Engineer: How does a small helical binder grip a surface where greasy side chains lie among charged residues and loops with exposed backbone? That is the problem at this site on an ABC transporter from Sporolactobacillaceae.

The target sequence is: MLRQIQISDLQVSFNGEEILKDLSFGVSAGEMFAIIGPNGAGKSTLLKSILGLIRPQHGKITMNSEGKKVVVGYVPQSRVIDEETPISARDFVSLGQISGFFPWPSMRERKILKEIMIFTDTDRFANKPVGKLSGGERQRVFLAQALVRHPDLLLLDESTANLDPNAQAQMMDLVKKAVKEWGVTVIFICHDLQLVRKYADHILLMSRGYYKTGNEQTILDDHDLLKAVYQTVTSGNEESRTGGSVSAGLSLSASQR

The starting minibinder, 63 residues long, is: GREEMIKFYTDKIAMYLKLLAHLEKKMEENKGDKKKVKQYNDLYFLLDNLLRETKEDFYKFLN

In silico complex, binder last:
Amino acid sequence: MLRQIQISDLQVSFNGEEILKDLSFGVSAGEMFAIIGPNGAGKSTLLKSILGLIRPQHGKITMNSEGKKVVVGYVPQSRVIDEETPISARDFVSLGQISGFFPWPSMRERKILKEIMIFTDTDRFANKPVGKLSGGERQRVFLAQALVRHPDLLLLDESTANLDPNAQAQMMDLVKKAVKEWGVTVIFICHDLQLVRKYADHILLMSRGYYKTGNEQTILDDHDLLKAVYQTVTSGNEESRTGGSVSAGLSLSASQR
Amino acid sequence: GREEMIKFYTDKIAMYLKLLAHLEKKMEENKGDKKKVKQYNDLYFLLDNLLRETKEDFYKFLN
Repeated sequence: MLRQIQISDLQVSFNGEEILKDLSFGVSAGEMFAIIGPNGAGKSTLLKSILGLIRPQHGKITMNSEGKKVVVGYVPQSRVIDEETPISARDFVSLGQISGFFPWPSMRERKILKEIMIFTDTDRFANKPVGKLSGGERQRVFLAQALVRHPDLLLLDESTANLDPNAQAQMMDLVKKAVKEWGVTVIFICHDLQLVRKYADHILLMSRGYYKTGNEQTILDDHDLLKAVYQTVTSGNEESRTGGSVSAGLSLSASQR
Repeated sequence: GREEMIKFYTDKIAMYLKLLAHLEKKMEENKGDKKKVKQYNDLYFLLDNLLRETKEDFYKFLN
């Protein structure tokens, strides 16, 4: 059983460019943990490091599971599923059922697949190609694929991006239900701060050279902090367009304006 | 039985390979669009990891 995830002094660099530096934080079992910040802050790099796809140059990621293997489910963005993708919704979900103990088509495996597809409301279009689904339907199929493996840790990589507000809420409600019913730990990257406010127990705000953990009150309600983090990136990008002087963004650790 | 389990693993591996080949084709077709290539690549990494796990489980089943 997963008890916590601890990131300690994590450093990740590519081609001499430091993407993550001295990053430390923890995630408790059964919580919904949000990662927010402007593009280029290293959010996806952090998520891929947690997945084990990127080896850090320094630091470590520790999953305290009392000696048991941590099962990870991953939900990517759905924007690139094309109409030619050659798989049905049912077959795609079934790909998540990786077990050395139960053969296809075992009665237990079929039961679990059916239960997860009912839970995610994907059974209604099980025979439809994933390329023909709406964005919201596709994301529920990806969620079902991640959940069918009974994960300890669910990672959501901007999974609600480009969904309409109702589809966003439906997706996050299903994730929250999985947390409540199965004790899943969730780390999610989300650009919609209203969704973060509604669903996150704790929040990591990432910016270039700055990281702060907290909750709704210490992160989302700190309007000066958010303005500094997001305006600094915007101001830097706009300097060449406007021809005006760009105010140096606040260093969140050193200066006050 | 054993034959059914072998078919289960080999069928699943074939499905992964078909999807990965499809994604490779899509990434080549869209190589001028960095955002779209990244998105296809993220799905590729997901499926490739699942394939690797399936191969590891298959190896353990055979031994």

Analyst: It has to cover the nonpolar patches while giving partners to the polar groups it buries. All structures and outcomes here are computed, and none is measured.

Engineer: Take p.Asn49Trp, in the binder's second helix, where the asparagine only grazes target Leu53. Does it improve predicted binding?

Analyst: Yes, by a large margin. The tryptophan lies against target Leu51, Leu53, Val72 and Tyr74, and its broad ring probably covers a hydrophobic patch that the small amide leaves open. Nearby, binder Phe45 loses its contact with target Leu53. This mutant becomes the template, the design that mutations are made on and compared with.

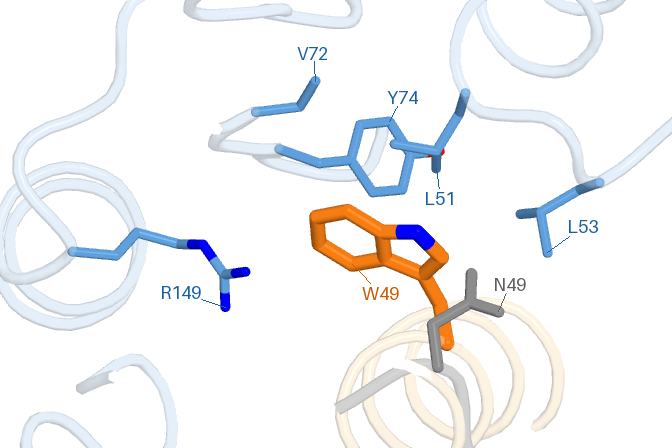
Close-up of p.Asn49Trp, with the old side chain gray, the new one orange, and target Leu51, Leu53, Val72, Tyr74 and Arg149 blue. In every panel, a dashed line is a polar contact in that particular model; the description keeps to bonds found in a majority of the models.

Engineer: In the first helix, binder Lys12 rests on target Leu95 and hydrogen-bonds to the backbone of Leu95 and Gln97. True or false: with p.Lys12Gly, the modelled binder no longer binds as well as the template.

Analyst: True, it is predicted to bind less well. Glycine only brushes target Ile98. Binder Tyr16 and Thr54 pick up contacts in that area, but these apparently cannot replace the lysine's hydrogen bonds and packing. Lys12 stays.

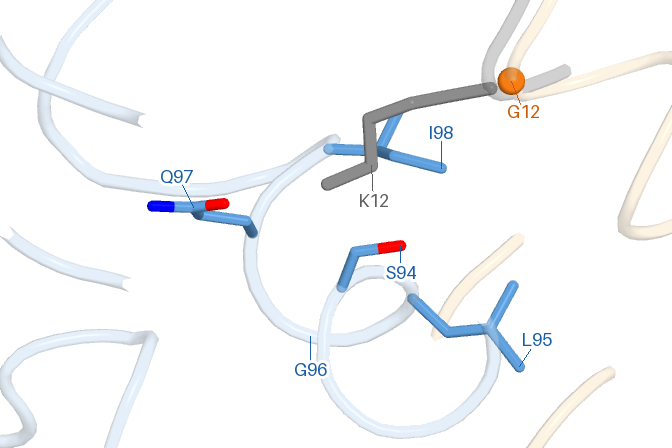
The p.Lys12Gly mutation beside target Ser94, Leu95, Gln97 and Ile98.

Engineer: Binder Phe8, also in the first helix, touches target Ile98, Ser99, Pro105 and Glu109. Does p.Phe8Tyr reduce the expected affinity?

Analyst: No, predicted affinity seems steady. Tyrosine keeps contact with target Ser99 and Pro105 and hydrogen-bonds to Ser99, while binder Tyr9 loses its bond to that serine and binder Lys12 its bond to target Leu95. It looks like an even trade, and the template is unchanged.

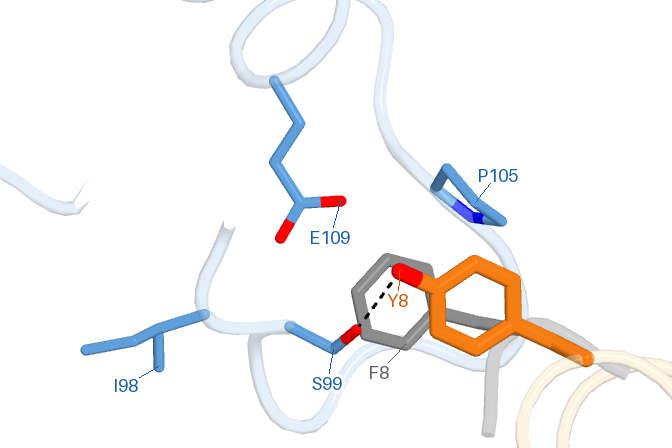
The p.Phe8Tyr mutation with target Ile98, Ser99, Pro105 and Glu109.

Engineer: With p.Lys12Gln, an amide replaces the amine that bonds to the target backbone at Leu95 and Gln97. Does that improve computed binding?

Analyst: No, it makes predicted binding far worse. Glutamine bonds to the backbone of target Ser94 instead, and the lysine's contacts are gone. A shorter, neutral donor probably cannot stand in for a long, charged one among these carbonyls. The template keeps lysine.

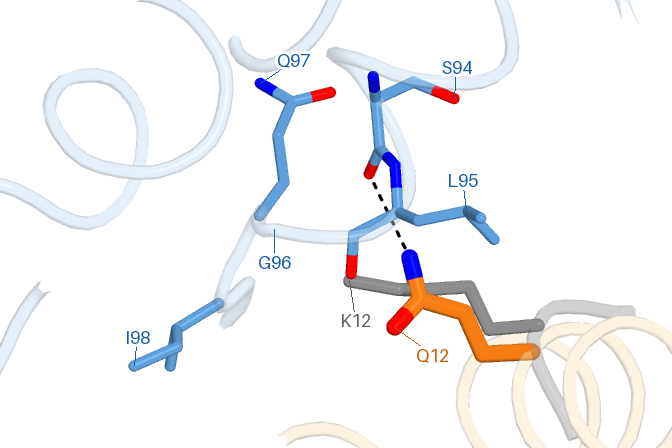
The p.Lys12Gln mutation and the target stretch from Ser94 to Ile98.

Engineer: In p.Phe8Ile, a branched chain replaces the ring lying against target Ile98, Ser99, Pro105 and Glu109. True or false: predicted binding falls below the template's.

Analyst: False; it is expected to bind about as well. Isoleucine only skims target Ser99, Pro105, Ser106 and Glu109, so close packing here seems dispensable, though new contacts from binder Leu50 to target Arg149 and binder Phe61 to target Phe101 may compensate. Phe8 is retained.

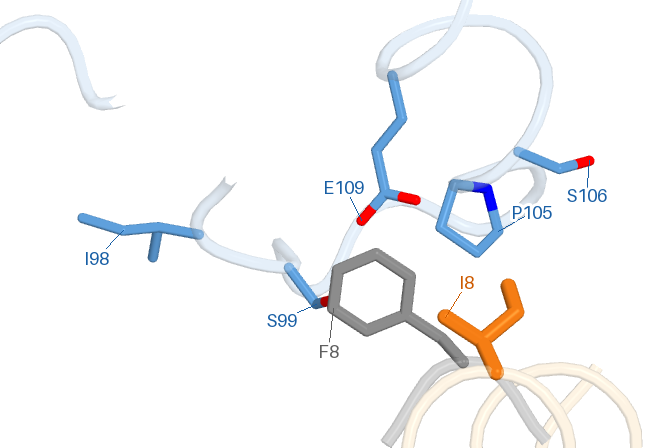
The p.Phe8Ile mutation near target Ser99, Pro105, Ser106 and Glu109.

Engineer: Binder Leu47, in the second helix, makes glancing contact with target Leu95. Does p.Leu47Phe reduce modelled affinity?

Analyst: Yes, affinity seems to decrease in the prediction. The ring reaches target Phe92, but binder Leu43 loses its own contact there, and binder Asp42 loses a hydrogen bond to the backbone of target Ser78. The added bulk may unseat its neighbours, and the mutation is left behind.

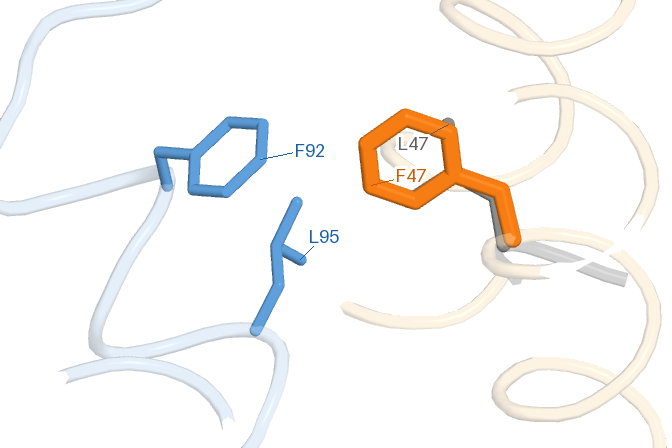
The p.Leu47Phe mutation with target Phe92 and Leu95.

Engineer: On the same helix, Phe45 has no lasting target contact in the template. Does p.Phe45Glu improve predicted binding?

Analyst: Yes. Glutamate forms a salt bridge with target Lys48. The likely gain comes from exchanging an idle hydrophobic ring for a charge that complements the target. This mutant is now the template, carrying Glu45 along with Trp49.

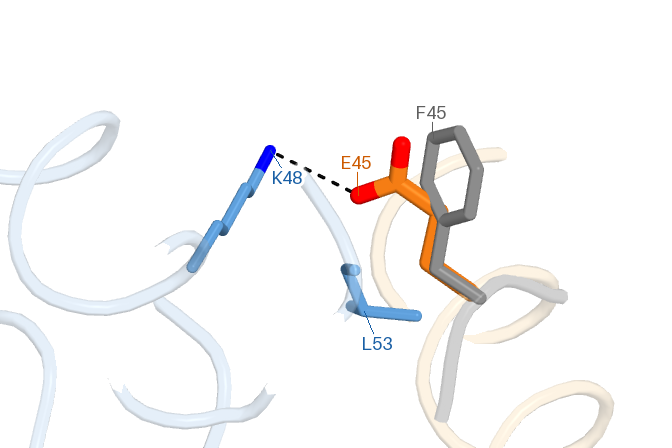
The p.Phe45Glu mutation with target Lys48 and Leu53.

Engineer: Nearby, binder Leu43 sits against target Phe92 and Phe142. True or false: with p.Leu43Val, the binder is expected to bind less well than the template.

Analyst: False; it is predicted to bind better. Valine keeps target Phe142 and touches Arg79 in place of Phe92. Binder His22 gains a hydrogen bond to target Thr85, the backbone of binder Gln39 bonds to target Ser78, and binder Tyr40 meets target Val80. The smaller side chain may let both helices settle against this loop. Val43 joins the template.

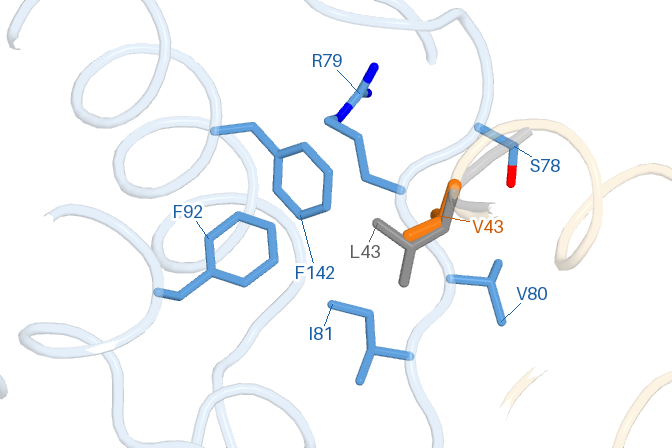
The p.Leu43Val mutation among target Ser78, Arg79, Val80, Phe92 and Phe142.

Engineer: What about p.Lys12Tyr, which puts an aromatic ring where lysine bonds to the backbone of target Leu95 and Gln97? Does it reduce computed affinity?

Analyst: Yes, predicted affinity drops sharply. Tyrosine lies against target Ser94, Leu95 and Ile98 and hydrogen-bonds to the backbone and side chain of Ser94. Like glycine and glutamine, it lacks the lysine's charge and its particular backbone bonds, which seem to matter more than added contact. The contacts do not clearly explain why glycine costs less. The template stands.

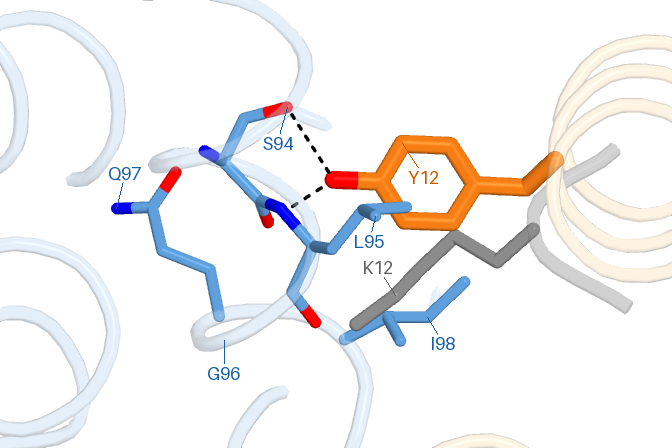
The p.Lys12Tyr mutation beside target Ser94, Leu95, Gln97 and Ile98.

Engineer: Binder Asp42, in the second helix, touches target Ser78 and hydrogen-bonds to its backbone. Does p.Asp42His improve modelled binding?

Analyst: No, the prediction is roughly neutral. Histidine keeps the backbone bond, adds a bond to the serine's side chain and reaches target Gln77, while binder Leu50 loses touch with target Arg149. Either polar residue seems to serve this loop, so Asp42 remains.

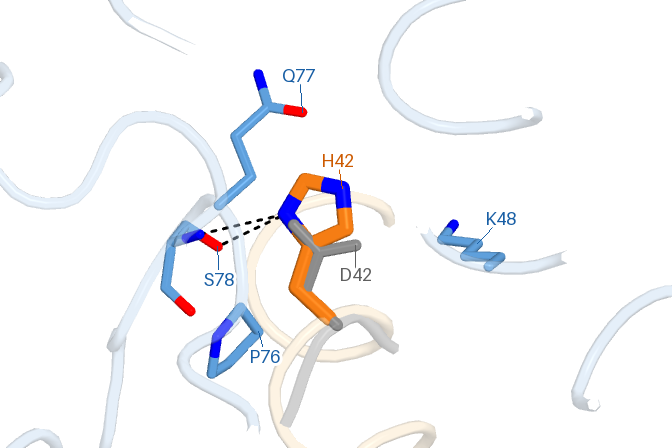
The p.Asp42His mutation with target Lys48, Pro76, Gln77 and Ser78.

Engineer: Farther along that helix, Arg52 just brushes target Gly52 and Leu53. True or false: p.Arg52Met weakens predicted binding.

Analyst: False; the mutant is modelled to bind about as well. Methionine finds no steady partner on the target, and the arginine probably contributes little to begin with. The template keeps Arg52.

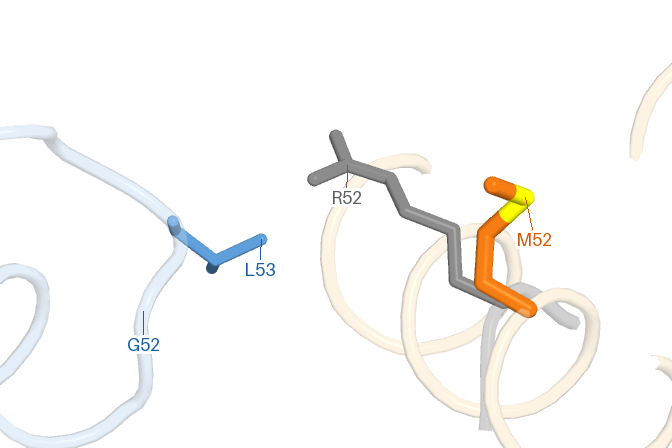
The p.Arg52Met mutation near target Gly52 and Leu53.

Engineer: Binder Lys26, in the first helix, forms salt bridges with target Asp82 and Glu84. Does p.Lys26Asn reduce the expected affinity?

Analyst: No, computed affinity seems to hold. Asparagine hydrogen-bonds to target Asp82. That may be enough, since salt bridges open to water often bring little net gain. The mutation is not carried forward.

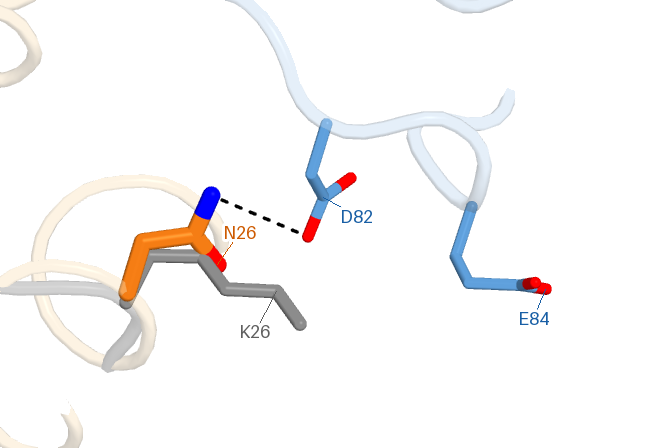
The p.Lys26Asn mutation with target Asp82 and Glu84.

Engineer: In the current template, Trp49 covers target Leu51, Leu53 and Val72. Does p.Trp49Gln improve predicted binding?

Analyst: No, modelled binding is much worse. Glutamine touches only target Leu53, and the hydrogen bonds from binder His22 to target Thr85 and binder Gln39 to target Ser78 disappear. As with asparagine, a polar amide seems a poor cover for this patch. Trp49 stays.

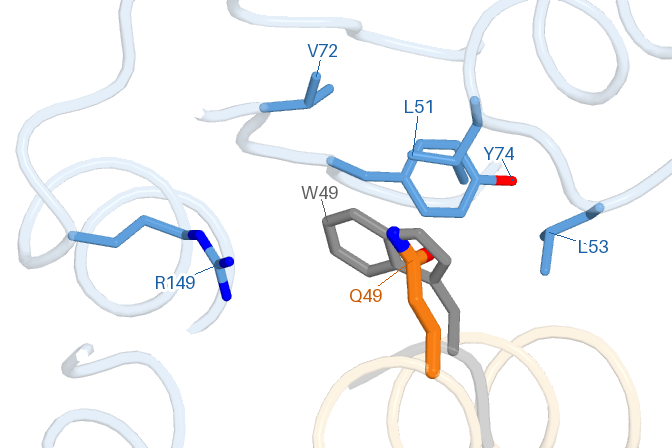
The p.Trp49Gln mutation facing target Leu51, Leu53, Val72 and Tyr74.

Engineer: One turn along, binder Glu53 makes salt bridges with target Lys69 and Arg149. True or false: with p.Glu53Met, computed binding no longer matches the template's.

Analyst: True, it is predicted to bind less well. Methionine still leans on target Arg149 but cannot pair with its charge or that of Lys69, which suggests that the carboxylate is what counts. The template keeps Glu53.

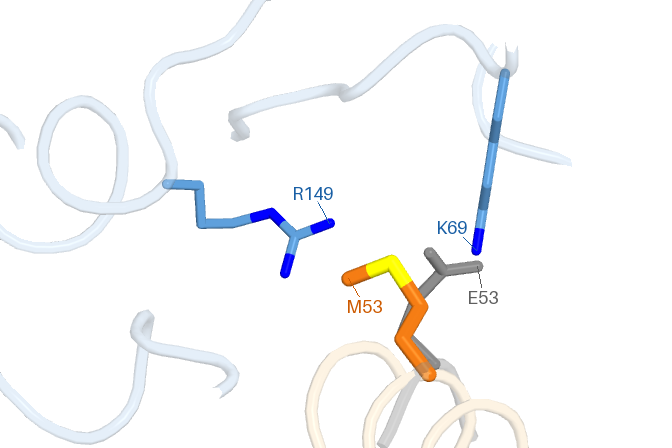
The p.Glu53Met mutation with target Lys69 and Arg149.

Engineer: With p.Trp49His, a smaller ring replaces the one on target Leu51, Leu53 and Val72. Does it reduce modelled affinity?

Analyst: No, predicted affinity seems about level. Histidine gives up target Val72 but holds Leu51 and Leu53. Given how the amides fare, a flat aromatic ring that reaches Leu51 may be the essential feature. The template is unchanged.

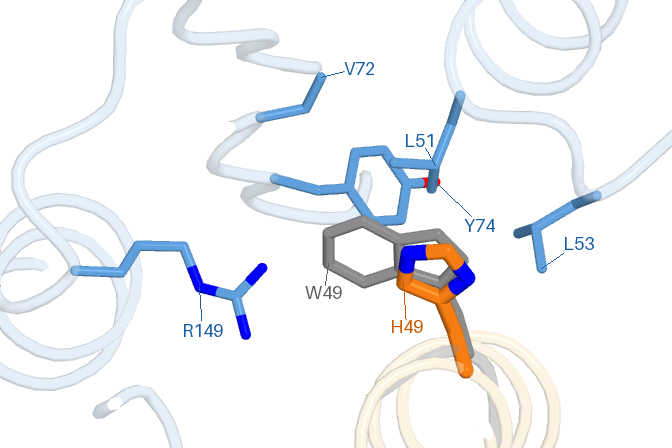
The p.Trp49His mutation facing target Leu51, Leu53, Val72 and Tyr74.

Engineer: Binder Leu19, in the first helix, nestles against target Ile87. Does p.Leu19Ala improve expected binding?

Analyst: No, it makes predicted binding worse. Alanine has no steady contact with the target, probably because a methyl group is too short to reach the isoleucine. Leu19 is retained.

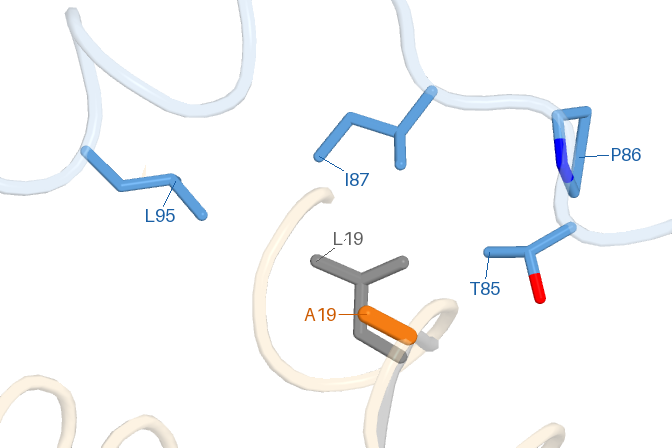
The p.Leu19Ala mutation near target Thr85, Pro86, Ile87 and Leu95.

Engineer: Which design ranks highest overall?

Analyst: The one carrying p.Leu43Val+p.Phe45Glu+p.Asn49Trp. It is predicted to bind far better than the start, and its interface is modelled with confidence.

Its sequence is: GREEMIKFYTDKIAMYLKLLAHLEKKMEENKGDKKKVKQYNDVYELLDWLLRETKEDFYKFLN

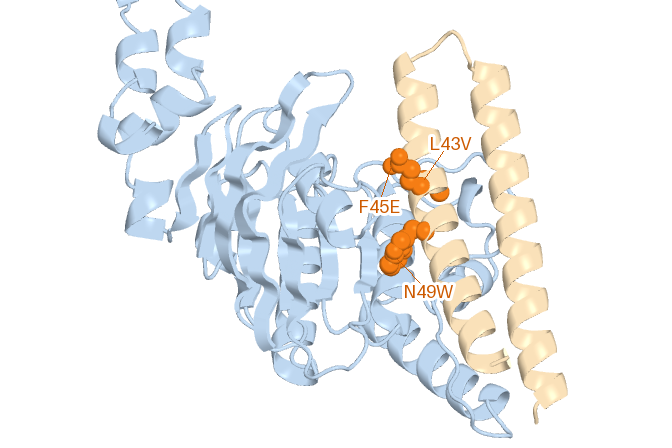
The whole final complex, with the target pale blue, the binder pale orange, and the side chains of binder Val43, Glu45 and Trp49 as orange spheres.

Engineer: So what does this target want from a binder?

Analyst: On the binder's first helix, the predictions favor lysine at 12, bonding to the backbone of target Leu95 and Gln97, and a hydrophobic side chain at 19 long enough to reach target Ile87. On the second, they favor tryptophan or histidine at 49 over target Leu51 and Leu53, and a compact valine at 43 against target Phe142. They also favor glutamates at 45, facing target Lys48, and at 53, facing target Lys69 and Arg149.

Binder Met15, Tyr16, His22 and Leu46 also sit in the modelled interface, though no mutant tests them, and positions 8, 26, 42 and 52 tolerate the substitutions tried. In the binder, the predictions argue against replacing Lys12, putting an amide at 49, removing the charge at 53, trimming Leu19 to alanine or enlarging Leu47 to phenylalanine.